# Designing an antibody Fv against a DUF861 domain-containing protein

Target, a DUF861 domain-containing protein from Alphaproteobacteria: MTETRLDYERDGTTYVGEWAADVGAWRVHYDEWEFCHVLEGVCELTPDGGAPQRYTAGDSFVIEPGFSGVWRVVEPMRKRFVVRIG

Starting Fv, with heavy and light chains each numbered sequentially: VH: QVQLPESGPRLVKPSETLSLTCSVSGESTSSSLLYVTWIRQHPGKGLEWIGNIYSSGNTRYSPSLKTRLTISIDTSKNQFYLRLNSATAADTAVYYCARVDRGRKETKYYLDYEVVWGQGTTVTVSS VL: DIVMTQSPLSLPVTPGEPASISCRSSQSLLRIHIPDRIDWYLQKPGQSPQLLIYLAEFRASGVPDRFSGSGSGTYFTLKISRVEAEDVGVYYCMQSTRVPYTFGQGTKVEIK

In silico complex, binder last:
């Protein structure tokens, strides 16, 4: 359903990689910081109590620590990401 | 090759500082270092993580040891150091270091790790 | 602290038979997009620990195909498809997801 490829790790806190997913939706809670750059497909992130935010190929966005909501893949997607823990 | 001090068992008096060196020999392309980790094994017991030092110089320490622990690196000598202050009998253990590198020429889906362990150094804390 | 609980603690085997060791964490090791950071080590008698499996499922360099790792979240398994005499020793799982990094108690594998 999903795949992760890690290309880089530093200090056990910073990771860079690529993530791919088929159509689906699930709840997420972030205690991480994440930068995303969409390579293919379409996703929507819906913060609790908020409106869906839609992202397509070429778009970039940041997910801040504390985000809670729904990650929805509308069309099978791939993205580059940077995650920072702590 | 990753090496610990060559001598046999090391004796440390209570309240003194336990000091160990982990050396890398024969390495010519060490730019791939991710981190060095230290672990210990108490007599007749399992393994306990002590701490890591990363290629950046940043460290992570076991919280139970953090107030007494310093892990450091001398990159010019490819040497890694462990200092544990105020030693007690509870610090008696075999101490191991390991060098964790990013692998080369691997086409894997995830980070490729190469790990080389030192041979271990027996430390006894006794008066 | 995350407690890693191994089962069984002692595993007598006959060469050529399969073996399985489990490791359960007291908390989930899952993180967003990051593989579960759980490793498996073997400490042969009188030797330093050696890495067998990293990130739950990947064999370290030089580790034979008969070793495989699996699992996610709180439950992880190391399997040896056909045990050989050289596989004796103590096997440890270790999580490096949350500080302090912690090992399981060890599973002693020995020939019957």
């Amino acid at each position: 359903m999903t795949e992760t490829r890690l290309d880089y790790e530093r200090d056990g806190t910073t990771y860079v990689g690529e993530w791919a997913a088929d159509v689906g939706a699930w709840r997420v809670h972030y205690d991480e910081w994440e930068f995303c750059h969409v390579l293919e497909g379409v996703c929507e992130l819906t913060p609790d109590g908020g409106a869906p935010q839609r992202y397509t190929a070429g778009d970039s966005f940041v997910i801040e620590p504390g985000f809670s909501g729904v990650w929805r893949v509308v069309e099978p997607m791939r993205k580059r990401f940077v995650v920072r823990i702590g | 090759q990753v090496q610990l001090p060559e001598s046999g068992p090391r004796l440390v008096k209570p309240s003194e500082t336990l000091s160990l060196t982990c050396s890398v020999s024969g390495e010519s392309t060490s730019s791939s270092l991710l981190y060095v980790t230290w672990i210990r094994q108490h007599p007749g017991k399992g393994l306990e993580w002590i701490g890591n030092i990363y290629s950046s110089g940043n460290t992570r320490y076991s919280p139970s040891l953090k107030t007494r622990l310093t892990i450091s690196i001398d990159t010019s000598k490819n040497q890694f150091y462990l200092r544990l202050n105020s030693a007690t009998a509870a610090d008696t253990a075999v101490y191991y270091c390991a060098r964790v590198d990013r692998g080369r020429k691997e086409t894997k889906y995830y980070l490729d790790y190469e790990v080389v362990w030192g041979q271990g150094t027996t430390v006894t804390v006794s008066s | 602290d995350i407690v890693m609980t191994q089962s069984p603690l002692s595993l007598p085997v006959t060469p050529g038979e399969p073996a399985s060791i489990s490791c359960r964490s007291s908390q989930s090791l899952l993180r967003i997009h990051i593989p579960d950071r759980i490793d498996w080590y073997l400490q042969k008698p009188g030797q330093s620990p050696q890495l067998l499996i990293y990130l739950a499922e990947f064999r370290a360099s030089g580790v034979p195909d008969r070793f495989s790792g699996s699992g996610s979240g709180t439950y992880f398994t190391l399997k040896i498809s056909r045990v050989e005499a050289e596989d004796v020793g103590v096997y440890y799982c270790m999580q490096s997801t949350r500080v302090p990094y912690t090992f399981g108690q060890g599973t002693k594998v020995e020939i019957k």

All structures and binding outcomes described here are computed predictions, not measurements.

## Heavy L111N and light I34V

The first candidate combines heavy L111N with light I34V, and it ranks worse than the starting design. Heavy L111, in CDR-H3, lies along target L6 through E9 and forms a backbone hydrogen bond with L6. Light I34, in CDR-L1, rests against target Y15 and I85. Both mutations reduce nonpolar surface, but the candidate has no reliable pose, and their effects cannot be separated. The starting design remains the incumbent.

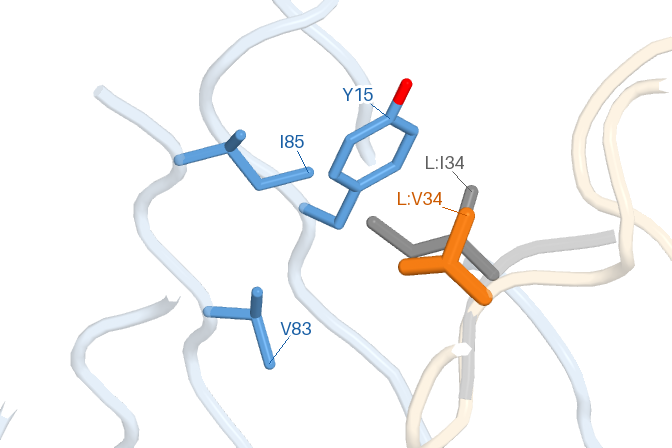
Light I34V is shown near target Y15, V83 and I85, with the old side chain gray, the new one orange and target residues blue. In every panel, a dashed line is a polar contact in that particular model; the text follows the consensus of the predictions, so the two can differ.

## Light R37L

Light R37L leaves the prediction essentially unchanged. This CDR-L1 arginine forms a salt bridge with target E9 and a hydrogen bond with target Y15, whereas leucine only grazes Y15. Heavy R60 also stops resting on target G12. The salt bridge appears dispensable, perhaps because pairing charges barely repays the cost of removing their water. The incumbent stays.

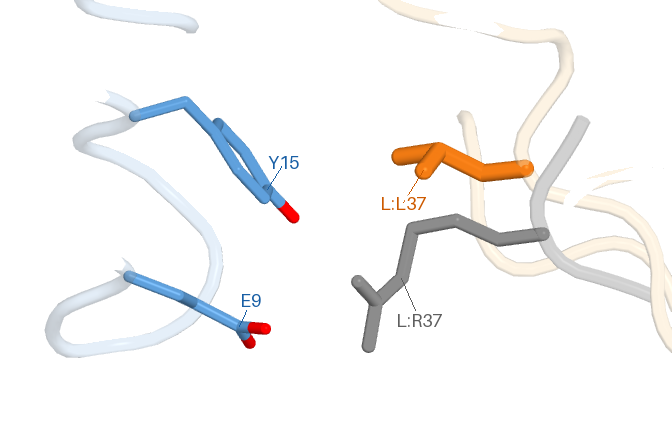
Light R37L is shown with target E9 and Y15.

## Heavy Y110K and light R37N

Together, heavy Y110K and light R37N come out behind in the prediction, and neither is kept. Heavy Y110, in CDR-H3, brushes target R5 and L6, so lysine might bring like charges together. Asparagine is probably too short to reproduce the contacts of light R37, although leucine loses them without penalty. With no dependable pose, the cause remains open.

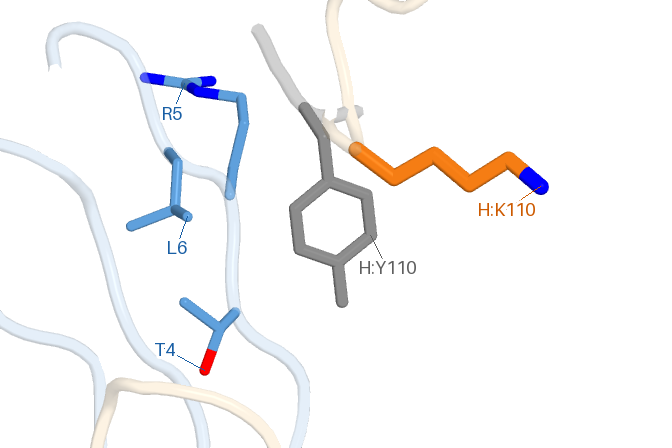
Heavy Y110K is shown with target T4, R5 and L6.

## Heavy R60N

Heavy R60N brings a predicted gain and becomes the incumbent. The CDR-H2 arginine lies against target G12 and hydrogen-bonds to its backbone, while asparagine makes no lasting target contact.

New hydrogen bonds appear elsewhere: from heavy Y54 to the target D11 backbone, between the backbones of heavy Y109 and target L6, and from the light I32 backbone to target E32. Light I34 loses touch with target I85. Removing a long side chain may let the surrounding loops settle more favorably.

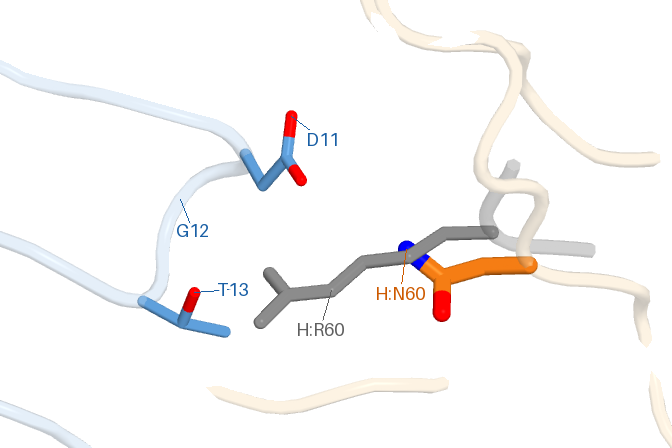
Heavy R60N is shown with target D11, G12 and T13.

## Heavy Y54K

The predicted effect of heavy Y54K is strongly negative. In the incumbent, this CDR-H2 tyrosine covers target D11 and G12 and hydrogen-bonds to the D11 backbone. Lysine might seem a good partner for an aspartate, but the candidate yields no credible pose. A flat ring probably fits this target loop better than a flexible, charged chain. Tyrosine stays.

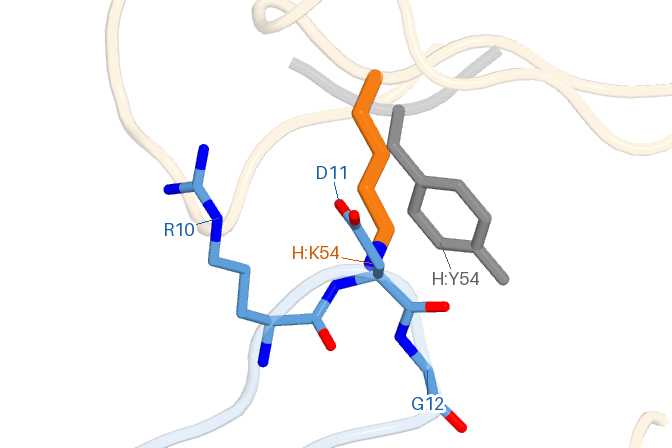
Heavy Y54K is shown near target R10, D11 and G12, with the variant laid onto the earlier design's pose.

## Light I34T

Light I34T causes a large predicted loss and is discarded. Isoleucine sits against the ring of target Y15. Threonine keeps the branched shape but is smaller and carries a hydroxyl, and the model cannot place the resulting Fv with confidence. Because this mutation is made alone, it suggests that the position needs nonpolar bulk.

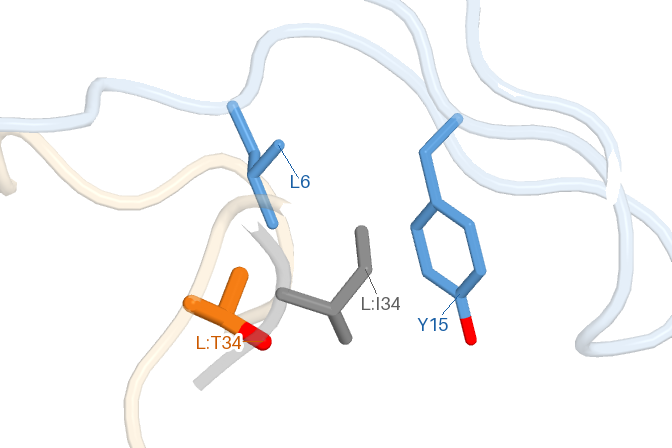
Light I34T is shown near target L6 and Y15, with the variant superimposed on the earlier design's pose.

## Heavy L111R and light R31F

The candidate carrying heavy L111R and light R31F ranks far worse, so the incumbent holds. Heavy L111 contacts the nonpolar target L6, while light R31, in CDR-L1, pairs with target E32 and leans on I85. One mutation puts a charge at a hydrophobic contact, and the other removes the charge from a salt bridge. Either could be responsible, and no trustworthy pose emerges.

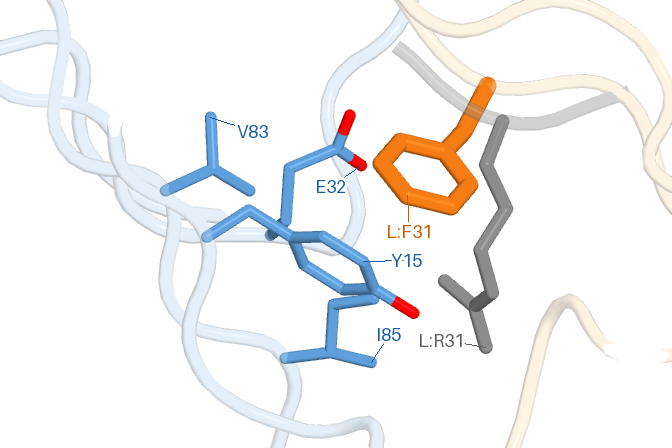
Light R31F is shown with target Y15, E32, V83 and I85.

## Light H33T

Light H33T is predicted to stabilize the complex greatly, making it the new incumbent. The CDR-L1 histidine sits against target W19, K79 and F81 and hydrogen-bonds to W19, E34 and K79. Threonine retains that packing and the bonds to E34 and K79, though not the bond to W19. It adds packing on target E34 and V83, and its backbone bonds to target T4.

Its neighbors adjust too. Light R31 gains a salt bridge with target D31, and light I32 trades its contacts with target Y30 and E32 for packing and a backbone hydrogen bond with W19. A compact side chain offering both a hydroxyl and a methyl plausibly fits this partly charged, partly aromatic site better than a ring.

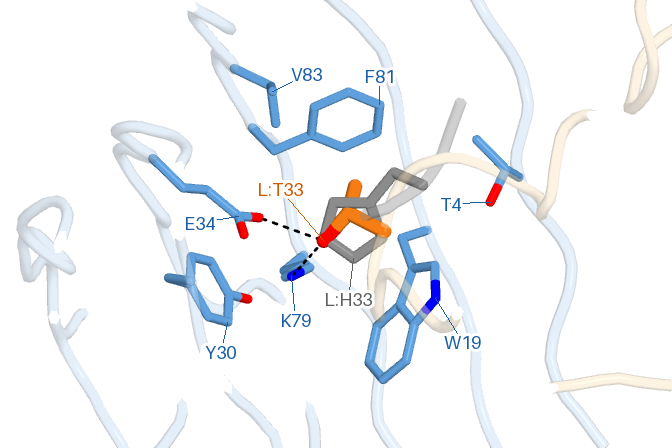
Light H33T is shown among target T4, W19, Y30, E34, K79, F81 and V83.

## Light I34L

With light I34L, the prediction holds about level. Isoleucine now touches target Y15, F81 and V83, and leucine keeps Y15 and V83. Set beside the threonine result, this suggests that size and hydrophobicity matter more than exact branching. The incumbent keeps isoleucine.

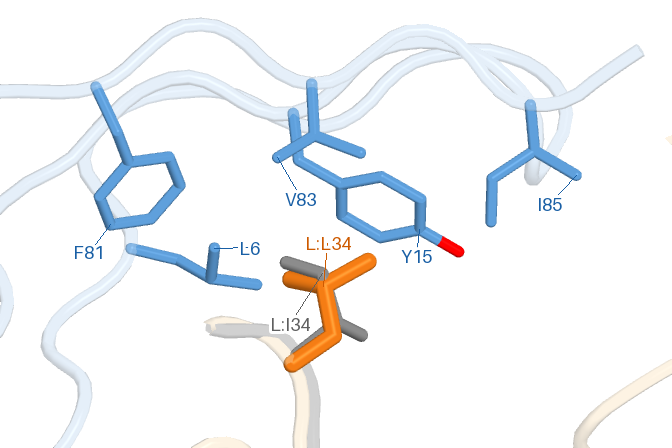
Light I34L is shown with target L6, Y15, F81, V83 and I85.

## Heavy Y109N and light R37K

Heavy Y109N paired with light R37K comes out ahead in the prediction, and both are carried forward. In CDR-H3, tyrosine lies on target T4 and R5, whereas asparagine only skims L6 and D7. At light 37, lysine keeps the packing on target Y15 but exchanges the E9 salt bridge and Y15 hydrogen bond for a bond to the target G12 backbone. Light I32 returns to target Y30, leaving W19 and W26.

The E9 salt bridge again looks unnecessary. The contacts do not clearly explain the gain, and neither mutation can be credited alone.

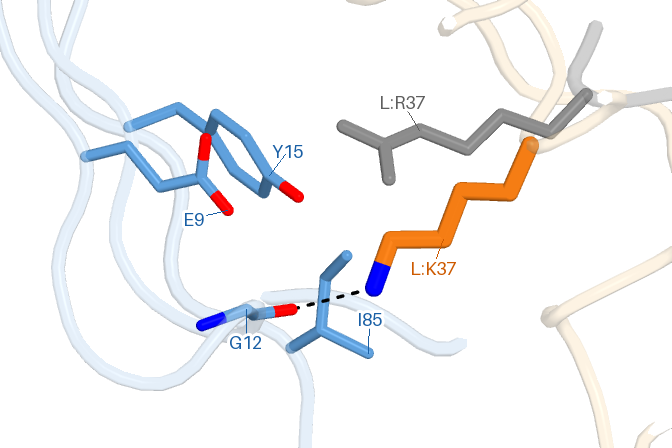
Light R37K is shown with target E9, G12, Y15 and I85.

## Heavy L33N

Heavy L33N ranks worse and is dropped. This CDR-H1 leucine has no persistent target contact, while asparagine hydrogen-bonds to the target E9 backbone. Heavy R102 also gains a salt bridge with E9, and light I32 regains target W19. However, heavy Y113 loses its hydrogen bond to E9, and light K37 comes off target Y15. The new contacts may be worth less than those they displace.

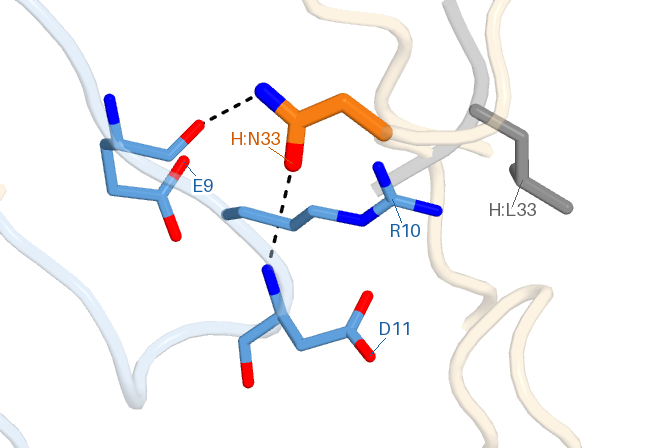
Heavy L33N is shown near target E9, R10 and D11, with the old binder laid onto the new pose.

## Heavy L34G

A predicted loss follows from heavy L34G, leaving the incumbent in place. This CDR-H1 leucine hardly reaches target E9, and glycine has no stable contact. Heavy R102 again pairs with E9, but heavy Y54 slips off target G12, and light K37 loses both G12 and Y15. Leucine may support the shape of the binding loops, which flexible glycine would loosen.

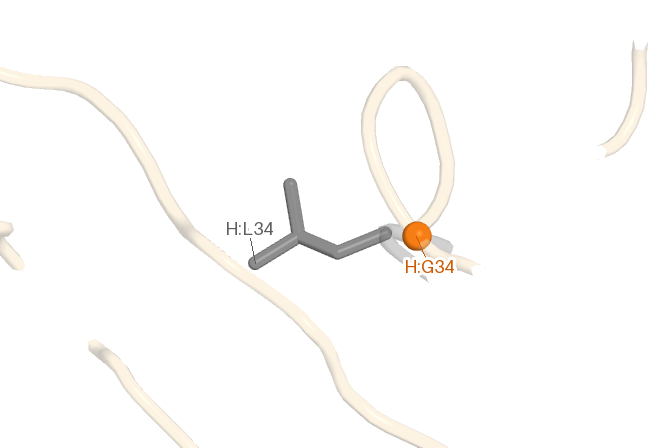
Heavy L34G is shown with the old binder laid onto the new pose and no target residue close enough to draw.

## Heavy Y113F and light K37Y

Heavy Y113F with light K37Y is predicted to destabilize the complex severely, and both are rejected. Phenylalanine lacks the hydroxyl through which heavy Y113, in CDR-H3, bonds to target E9. Tyrosine at light 37 keeps neither of lysine's contacts, with target G12 and Y15. The pose shifts, with light I32 gaining target W19 and W26 and heavy Y110 leaving target R5. The missing hydroxyl, the bulky new ring or both could be at fault.

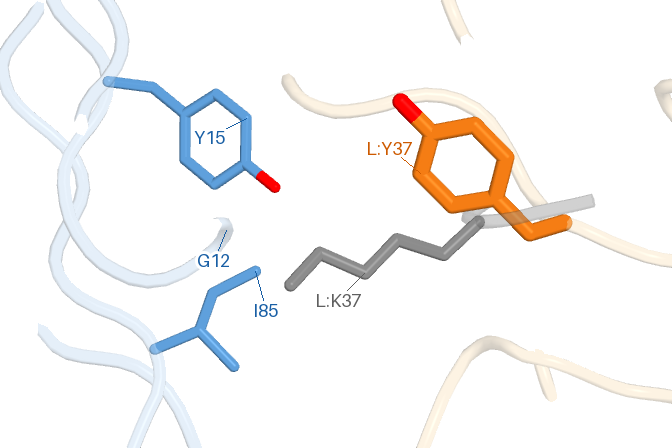
Light K37Y is shown with target G12, Y15 and I85.

## Heavy Y54K

Heavy Y54K, now made on the current incumbent, falls far behind in the prediction and is not kept. This time there is a pose to read. Lysine retains tyrosine's packing and backbone hydrogen bond with target D11 but no longer covers G12. Heavy Y110 loses target R5 and light K37 loses target Y15, while light I32 gains W19 and W26. Large losses in both backgrounds suggest that the ring supplies a fit that the hydrogen bond cannot replace.

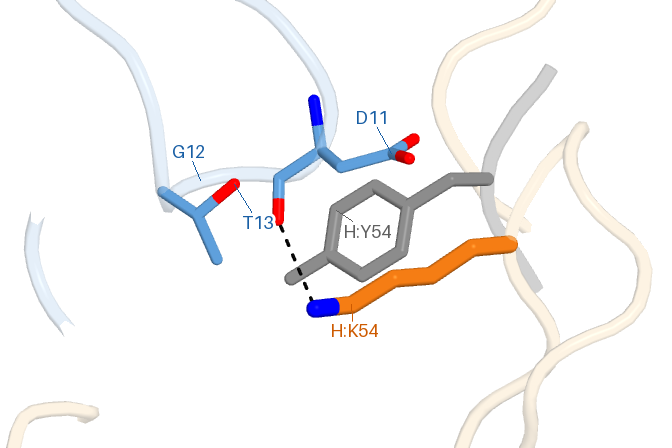
Heavy Y54K is shown with target D11, G12 and T13.

## Heavy Y110F

For heavy Y110F, the predicted effect is negative. Tyrosine rests on target R5, while phenylalanine contacts T4 instead, and light I34 picks up target V83. The hydroxyl may help position the ring against the arginine, although it shows no hydrogen bond to the target. The incumbent is retained.

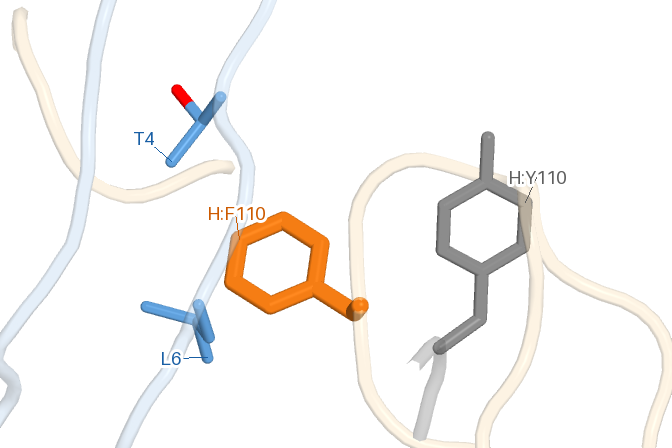
Heavy Y110F is shown near target T4 and L6, with the old binder superimposed on the new pose.

## The final design

The best design overall carries heavy R60N and Y109N with light H33T and R37K. It ranks far better than the start in the prediction, and its modelled interface is moderately confident.

Final sequence: VH: QVQLPESGPRLVKPSETLSLTCSVSGESTSSSLLYVTWIRQHPGKGLEWIGNIYSSGNTNYSPSLKTRLTISIDTSKNQFYLRLNSATAADTAVYYCARVDRGRKETKNYLDYEVVWGQGTTVTVSS VL: DIVMTQSPLSLPVTPGEPASISCRSSQSLLRITIPDKIDWYLQKPGQSPQLLIYLAEFRASGVPDRFSGSGSGTYFTLKISRVEAEDVGVYYCMQSTRVPYTFGQGTKVEIK

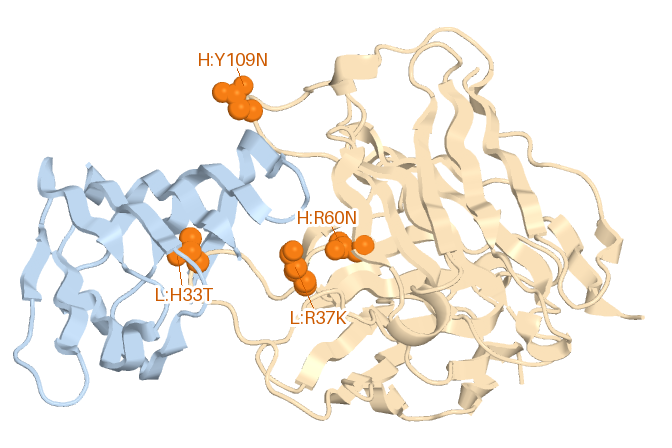
The final complex is shown with the target pale blue, the binder pale orange and side chains that differ from the start as orange spheres.

## What this target wants from a binder

The predictions favor a compact, partly polar residue at light 33, where threonine meets target W19, E34, K79 and F81. Light 34 favors isoleucine or leucine against target Y15 and its nonpolar neighbors. Light I32 covers target V28 and Y30, light R31 pairs with target D31 and E32, and light K37 reaches target G12 and Y15, though these roles are not tested in isolation.

At the target D11–G12 loop, the predictions favor tyrosine at heavy 54, alongside the hydrogen bonds from heavy S56 and N58, and asparagine over arginine at heavy 60. Along the target R5–E9 strand, they favor tyrosine at heavy 110. Heavy L111 adds packing and backbone pairing, and heavy Y113 bonds to E9; both look worth keeping, although each is changed only alongside another mutation.

The predictions argue against lysine at heavy 54, threonine at light 34, and replacing the CDR-H1 leucines with asparagine at heavy 33 or glycine at heavy 34. They also give no reason to pursue a salt bridge with target E9, since candidates that gain one rank worse and the best design has none.